# Fitting a minibinder to a DNA repair methyltransferase

How does a small protein grip a surface built largely from short side chains, loops and exposed backbone? This site on methylated-DNA–protein-cysteine methyltransferase offers nonpolar patches of proline, alanine, valine and leucine, with arginines and glutamates close by. A binder has to cover the greasy parts while accommodating the polar groups around them.

Target sequence: MKTFFIDRMATPQGELLLIADEENQLRAIDWTDHHDRLMKLLRNHYGADTFTLVEKRNPGGLSESMQRYFAGELSIIDTLPVKTAGTDFQRQVWQELRKIPCGETISYGELAKRINRPTASRAVGMANGLNPISIVVPCHRVIGSQGALTGYAGGVDRKRWLLVHEGYLLGC

Starting minibinder, 80 residues: SNSPDGKPTEREQLLLKLAYERALSFYQFAKLAPEFGKQNLEFALKLIAKYAPLIERHPDNEYVIEILKIAKEFIKEFGQ

Predicted structure:
């Protein structure tokens, strides 16, 4: 039975849930209004009855690191330790996401090219939407081919907010 | 350079809008997590300084007015 620590933090866009393991690696970050989706995703990845959630403030300093990101220290999220389950394809997509620099975006098609699957844009979009660690695995930095803000599980408003927070010039 | 009518160009207007939104976001987070308030203020002031020439050229622009209002309130609350 694994123990996962859960913490919460307020942001201008709502409350975030943060989940870390006993080794202080991030397992999930998601918005509290998506709590049921997050719990379902954890059960699918790790199995029902394989983990317990224990409330713990600032596990491994990770909640403070996220607060520093919201306070303007944008690069802090690049070095946070993560651990994901999922398929080999999903993990490949999520690892490639972390290579997109803060303040920049790429298209779903470009992401597909970067993982050597240039015809797999739809499958890449699905994997992007199943990202268990919002923000730190920056799925919000992938946009439609004409700049459309689509396909973010936290909603288009939050995707736009994150991009603006990171200094991205929308509409240019 | 500026547009022929003295108004910001389309790109300049976008930059002012984004600067406003970022300044507002820093201020909103400072209110939610006051322990980071001085750090947020520092980033907001650096942002304003980065765009100071553009801000100074357009004192009646809607975003400039709001940026300066946020800065005043932000300094009042967290600048001590």
């Amino acid at each position: 039975m694994k123990t996962f620590f859960i913490d919460r933090m307020a942001t201008p866009q709502g409350e975030l849930l943060l989940i870390a393991d006993e080794e202080n690696q991030l397992r999930a970050i998601d918005w509290t209004d998506h709590h049921d989706r997050l719990m379902k995703l954890l059960r699918n990845h790790y199995g029902a009855d394989t983990f317990t959630l224990v409330e713990k403030r600032n596990p491994g300093g990770l909640s403070e690191s996220m607060q520093r990101y919201f306070a303007g220290e944008l690069s802090i999220i690049d070095t946070l330790p993560v651990k994901t389950a999922g398929t080999d394809f999903q993990r490949q997509v999520w690892q490639e996401l972390r290579k997109i620099p803060c303040g920049e975006t790429i298209s779903y098609g470009e992401l597909a090219k970067r993982i050597n699957r240039p015809t797999a844009s739809r499958a890449v979009g699905m994997a992007n939407g199943l990202n268990p660690i919002s923000i730190v695995v920056p799925c919000h930095r992938v946009i439609g081919s004409q700049g459309a803000l689509t396909g973010y599980a936290g909603g288009v408003d939050r995707k736009r907010w994150l991009l603006v927070h990171e200094g991205y010039l929308l509409g240019c | 350079s500026n547009s022929p009518d003295g108004k910001p160009t389309e790109r300049e207007q976008l930059l002012l809008k984004l600067a406003y939104e970022r300044a507002l976001s820093f201020y909103q987070f400072a209110k939610l997590a006051p322990e980071f308030g001085k750090q947020n203020l520092e980033f907001a002031l650096k942002l304003i300084a980065k765009y100071a020439p553009l801000i100074e050229r357009h004192p009646d622009n809607e975003y400039v007015i709001e940026i300066l209002k946020i800065a005043k309130e932000f300094i009042k609350e967290f600048g001590q």

All structures and changes in binding described here come from computation, not measurement. Each mutant is compared with the reference, the best design up to that point, beginning with the sequence above.

## F29K

What happens when lysine replaces F29 in the binder's first helix?

Prediction: The mutant scores far below the reference. F29 rests against target residues P12, Q67, F70 and A71, whereas the lysine mutant cannot be placed reliably. Burying a charge in this largely nonpolar patch is probably costly. F29 stays.

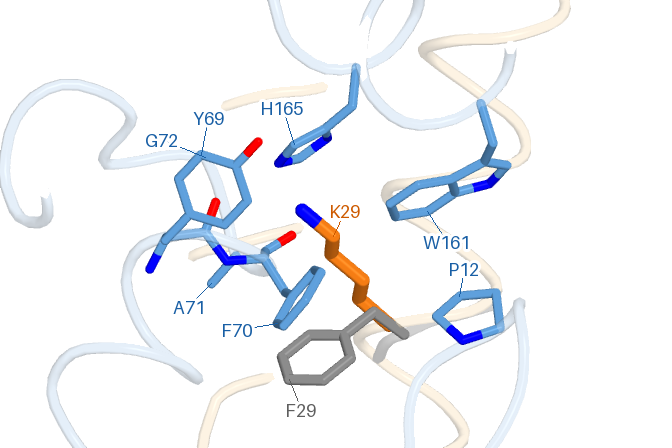
F29K laid onto the earlier pose near target P12, F70 and A71, with the old side chain gray, the new one orange and target residues blue. Throughout, dashed lines are the polar contacts of just the one model drawn; some don't hold up in repeat predictions, and the text doesn't count them.

## F29G

What if the same position has no side chain?

Prediction: Modelled binding is greatly reduced, and the reference stands. No dependable bound arrangement emerges. Glycine removes the ring that covers target P12 and F70, and its flexibility may also loosen the helix.

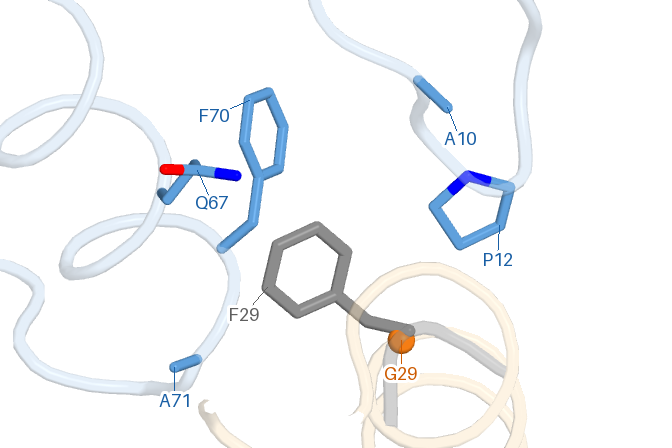
F29G laid onto the earlier pose, with target P12, Q67, F70 and A71.

## R22H

How does histidine fare in place of R22, also in the binder's first helix?

Prediction: The computed effect is strongly negative, so R22 is retained. Arginine lies against target V164 and G167, while the histidine mutant has no trustworthy placement. A short, rigid ring plausibly cannot match arginine's reach.

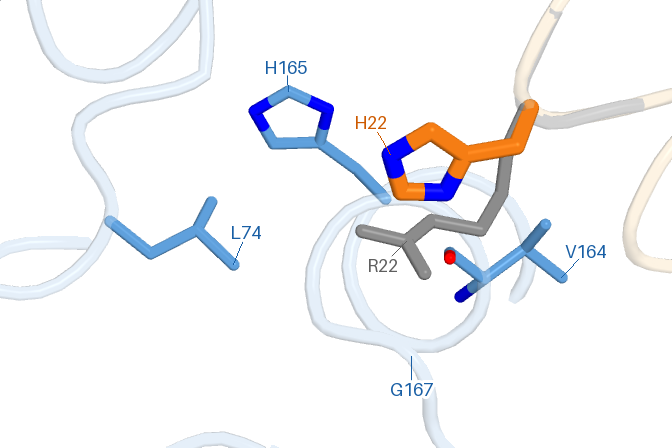
R22H laid onto the earlier pose, with target V164, H165 and G167.

## K17M

What does methionine do in place of the binder's first-helix K17?

Prediction: Computed affinity increases sharply, and K17M becomes the reference. Lysine holds a positive charge near the target's positive R160, which the neutral methionine only grazes. Relief of repulsion is the likeliest explanation.

Neighboring contacts also shift. Binder L18 gains target L170, and R22 gains H165 and L170. Meanwhile, binder L15, L18 and S25 lose their packing against L169, V164 and W161, respectively.

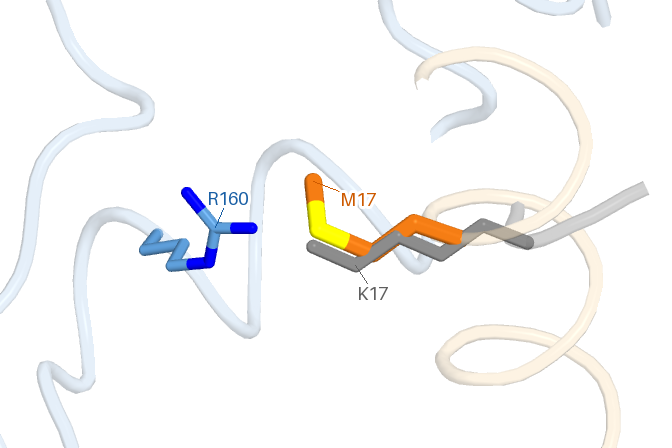
K17M beside target R160.

## L18S

What follows when the binder's next residue, L18, becomes a small, polar serine?

Prediction: Modelled binding is essentially unchanged, and the reference keeps leucine. L18 contacts target L149, L169 and L170, while serine only brushes V164 and L169. Binder R22 also loses its contacts with H165 and L170. However, binder R11 and L15 pick up L169, and S25 settles against W161, which may offset the losses.

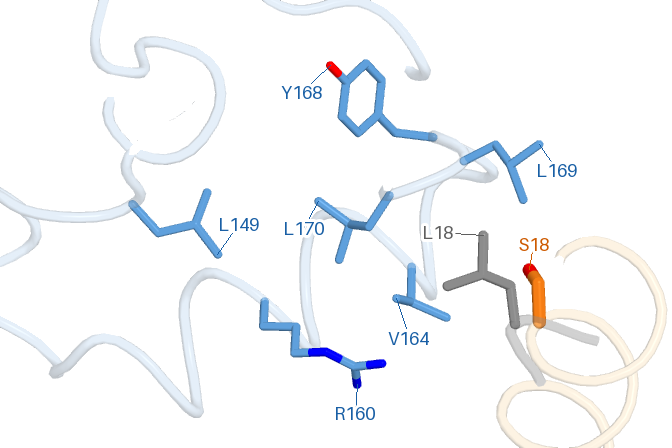
L18S among target L149, V164, L169 and L170.

## L18I

How does isoleucine, an isomer of leucine, compare at that position?

Prediction: The substitution is predicted to destabilize the complex severely and is set aside. Of leucine's target partners, isoleucine keeps only L169. Binder R22 loses packing against H165 and L170, and Q39 loses a hydrogen bond to target E73, although L15 and S25 gain contacts.

Since serine is tolerated, lost nonpolar contact alone cannot explain this. Isoleucine's branch next to the backbone may fit poorly, but the contacts do not establish that.

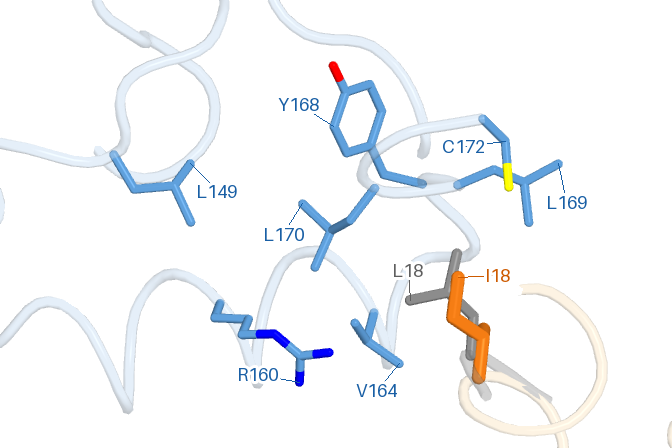
L18I with target L149, V164, L169 and L170.

## F29V

What is the effect of a small hydrophobic residue, valine, at binder position 29?

Prediction: Expected affinity decreases steeply, so F29 remains. The binder adopts a different pose, with valine just skimming target L130, away from the P12, Q67, F70 and A71 patch. Valine is probably too small to hold the original arrangement.

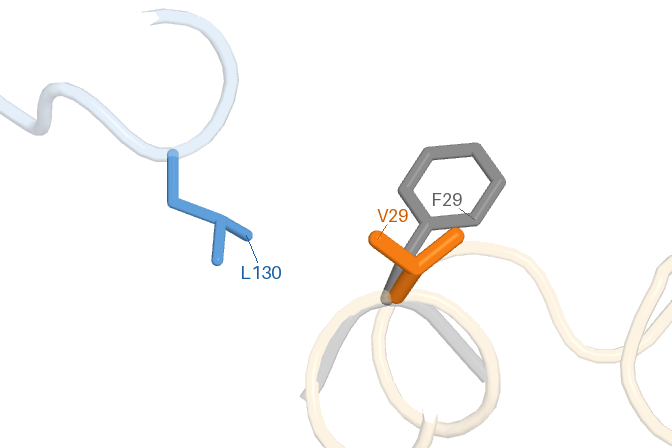
F29V near target L130, with the old binder laid onto the new pose.

## F29I

And what about the somewhat larger isoleucine there?

Prediction: This mutant also scores far below the reference and is dropped. Its position on the target is uncertain. Taken with lysine, glycine and valine, this suggests that the patch around target P12 and F70 needs the size and flat shape of phenylalanine, beyond simple hydrophobicity.

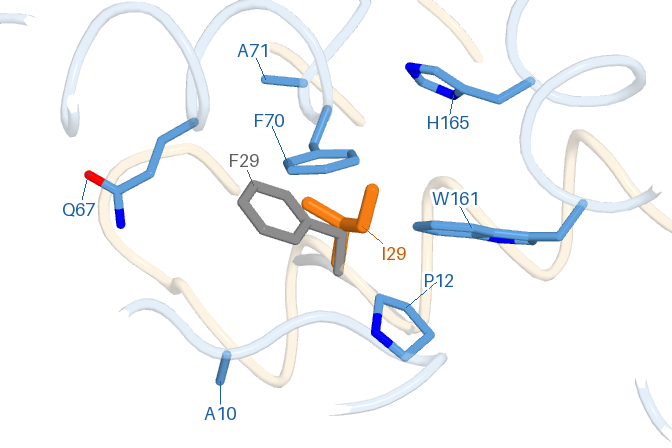
F29I laid onto the earlier pose, with target P12, Q67, F70 and A71.

## F43S

What happens when F43, in the binder's second helix, becomes serine?

Prediction: Computed binding is improved, making K17M/F43S the reference. Phenylalanine leans on target A71 and G72, whereas serine forms a hydrogen bond to the A71 backbone. Alanine and glycine leave the main chain accessible, so a small hydroxyl may suit this spot better than a bulky ring.

Other shifts could contribute. Binder L14 gains target G171 and C172, and L15 gains L169, while L18 and R22 release L170 and R22 loses its packing against H165.

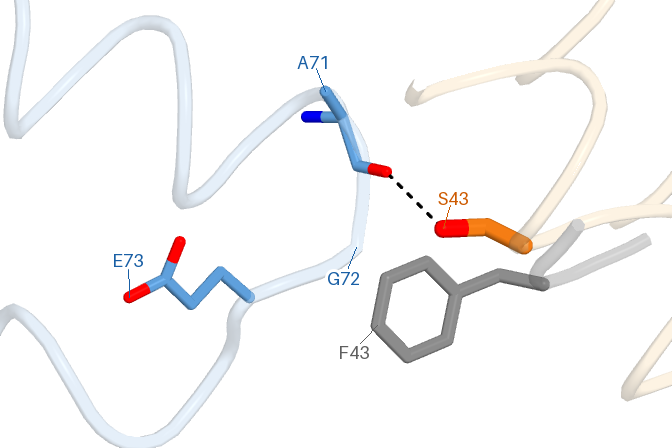
F43S beside target A71, G72 and E73.

## R57K

Does it matter whether binder position 57, in the second helix, is arginine or lysine?

Prediction: The modelled effect is about neutral, and R57 stays. Neither side chain makes lasting contact with the target, and both are positive, so the interface presumably sees little difference.

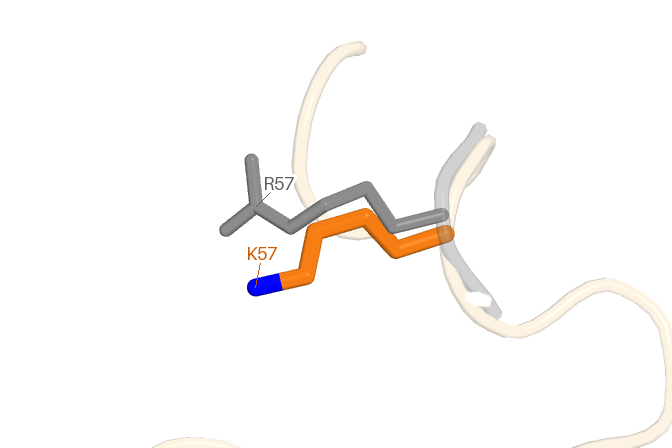
R57K, with no target residue near enough to draw.

## F36L

How does leucine perform in place of F36, in the loop between the binder's first and second helices?

Prediction: The mutant scores about level with the reference and is not adopted. Phenylalanine spans target E64, Q67 and R68, while leucine reaches only Q67. The ring's extra contact with these flexible, charged side chains apparently adds little.

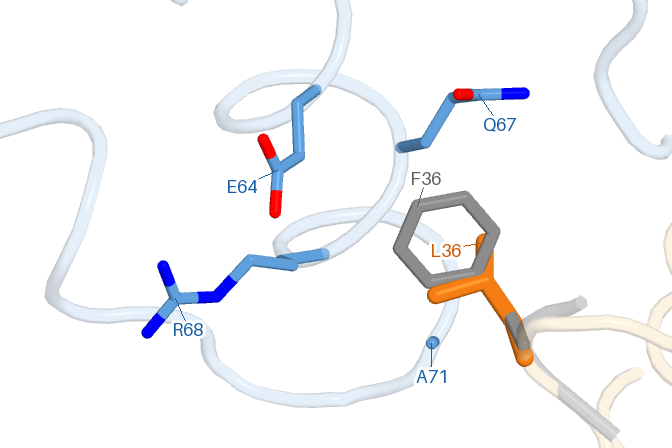
F36L alongside target E64, Q67 and R68.

## R22Q

What does neutral, polar glutamine do at binder position 22?

Prediction: Computed affinity decreases, so arginine stays. In the current reference, R22 lies against target V164 and hydrogen-bonds to the backbone of V164 and H165. Glutamine preserves the V164 interactions but loses the bond to H165.

These residues end a target helix, where free carbonyl oxygens tend to welcome a positive hydrogen-bond donor. The shorter, uncharged glutamine seems to fill that role only partly.

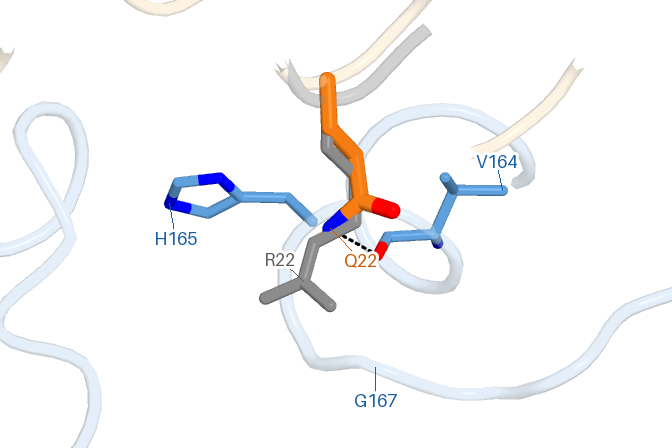
R22Q near target V164, H165 and G167.

## N40A

What comes of exchanging the binder's second-helix N40 for alanine?

Prediction: The substitution is predicted to stabilize the complex, and K17M/N40A/F43S becomes the reference. Both side chains touch target A71. Alanine may do so more cheaply, since it favors helices and has no amide to strip of water.

Nearby, binder Q28 gains target P12, and L32 gains A10 and T11, while S25 and F29 lose packing against W161 and T11, respectively. This adjusted fit may also play a part.

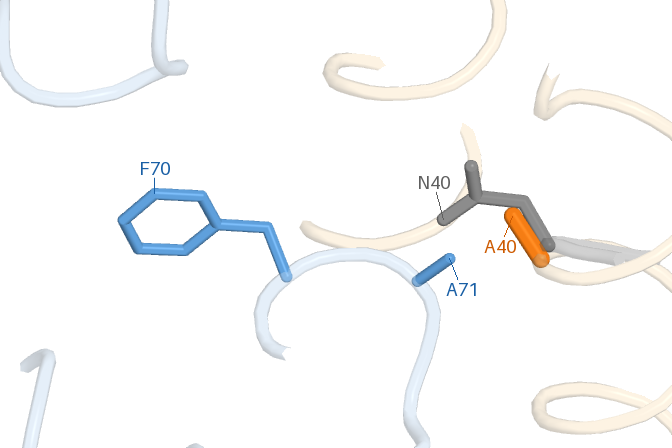
N40A next to target F70 and A71.

## R22I

How does a nonpolar isoleucine fare at binder position 22?

Prediction: Expected binding is sharply reduced, and the reference holds. Isoleucine touches target V164 and L170 but cannot reproduce arginine's hydrogen bond to the V164 backbone. Binder L15 moves from target L169 to L170, and S25 regains packing against W161. Together with histidine and glutamine, this points to a need for both reach and hydrogen bonding.

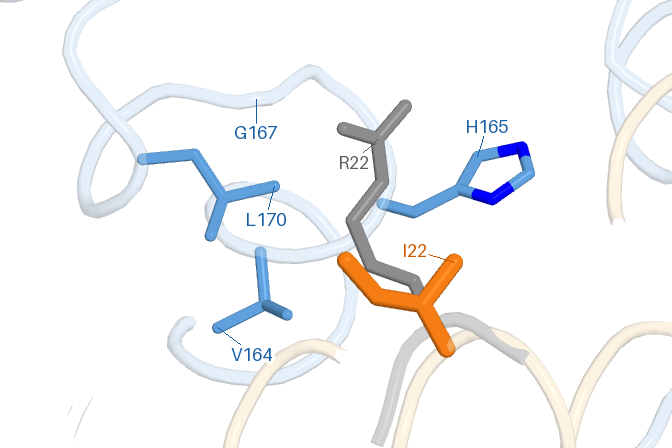
R22I with target V164, H165, G167 and L170.

## Y51F

What happens when Y51, in the binder's second helix, loses its hydroxyl to become phenylalanine?

Prediction: Modelled affinity hardly moves, and Y51 is kept. Tyrosine makes only glancing contact with target L169, and phenylalanine has no persistent partner. The hydroxyl appears to contribute little to the interface.

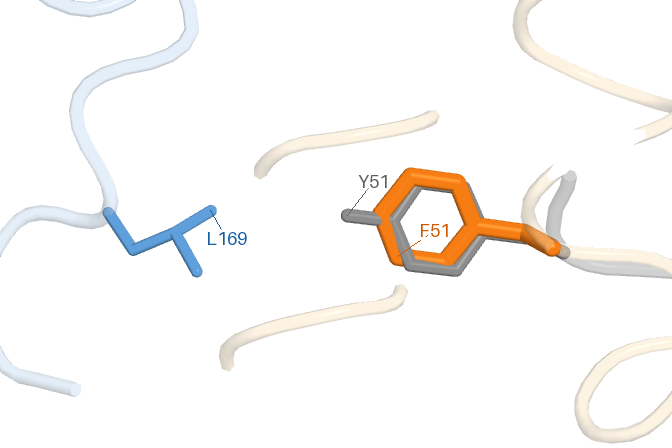
Y51F near target L169.

## Q39R

What does a positive arginine do in place of the binder's second-helix Q39?

Prediction: Computed binding is roughly unchanged, so Q39 stays. Glutamine touches target A71 and hydrogen-bonds to E73. Arginine forms a salt bridge with E73 but also lies against the target's positive R68, so attraction and repulsion may cancel. Elsewhere, binder S25 gains packing against W161.

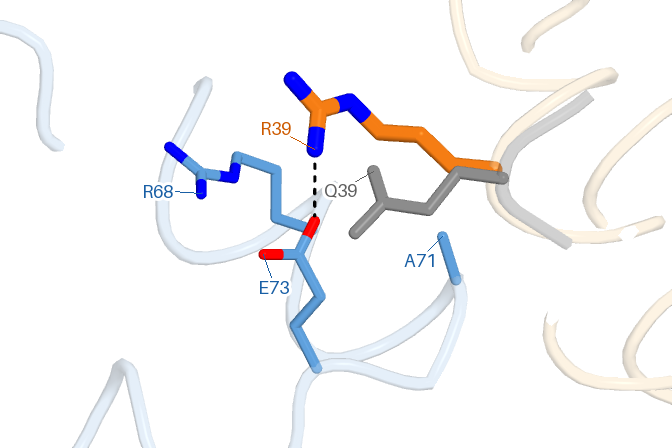
Q39R among target R68, A71 and E73.

## K17M/N40A/F43S

The best design of the series carries K17M/N40A/F43S. It scores far above the starting design, and its interface is predicted with confidence.

Final sequence: SNSPDGKPTEREQLLLMLAYERALSFYQFAKLAPEFGKQALESALKLIAKYAPLIERHPDNEYVIEILKIAKEFIKEFGQ

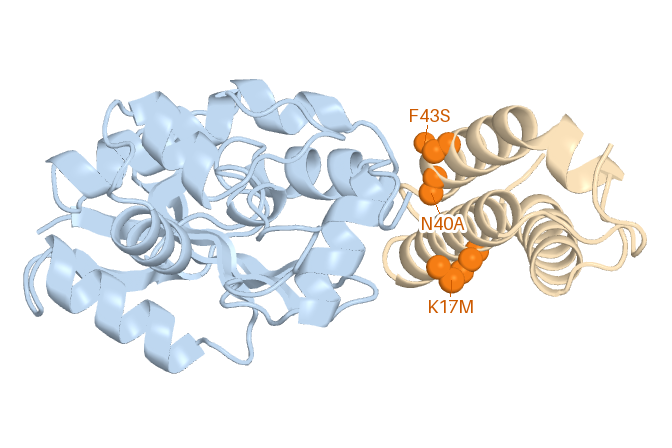
The final complex, with the target pale blue, the binder pale orange and the side chains changed by K17M/N40A/F43S as orange spheres.

## What this target wants from a binder

The predictions favor a binder anchored by F29 and R22 on its first helix. Position 29 calls for a broad aromatic ring over target P12, Q67, F70 and A71, with every tested alternative scoring far lower. Position 22 calls for a long, positive hydrogen-bond donor that reaches the target backbone at V164.

Around these anchors, binder L14, L15 and L18 cover the target's C-terminal stretch, F26 meets A71, G72 and H165, and L32 covers A10 through P12. Binder E21 forms a salt bridge with target R160, and S25 hydrogen-bonds to W161. Of these supporting positions, only 18 is tested here, and it tolerates serine but not isoleucine.

On the second helix, the predictions favor small residues facing target A71: alanine at 40 for nonpolar contact and serine at 43 for a backbone hydrogen bond. Binder positions 36, 39, 51 and 57 each tolerate the substitution tried.

Charge needs careful placement. The models prefer neutral methionine to lysine at position 17, beside target R160, and show no net gain from a salt bridge that brings arginine up to target R68. They favor keeping positive side chains away from R160 while preserving the ring at 29 and the arginine at 22.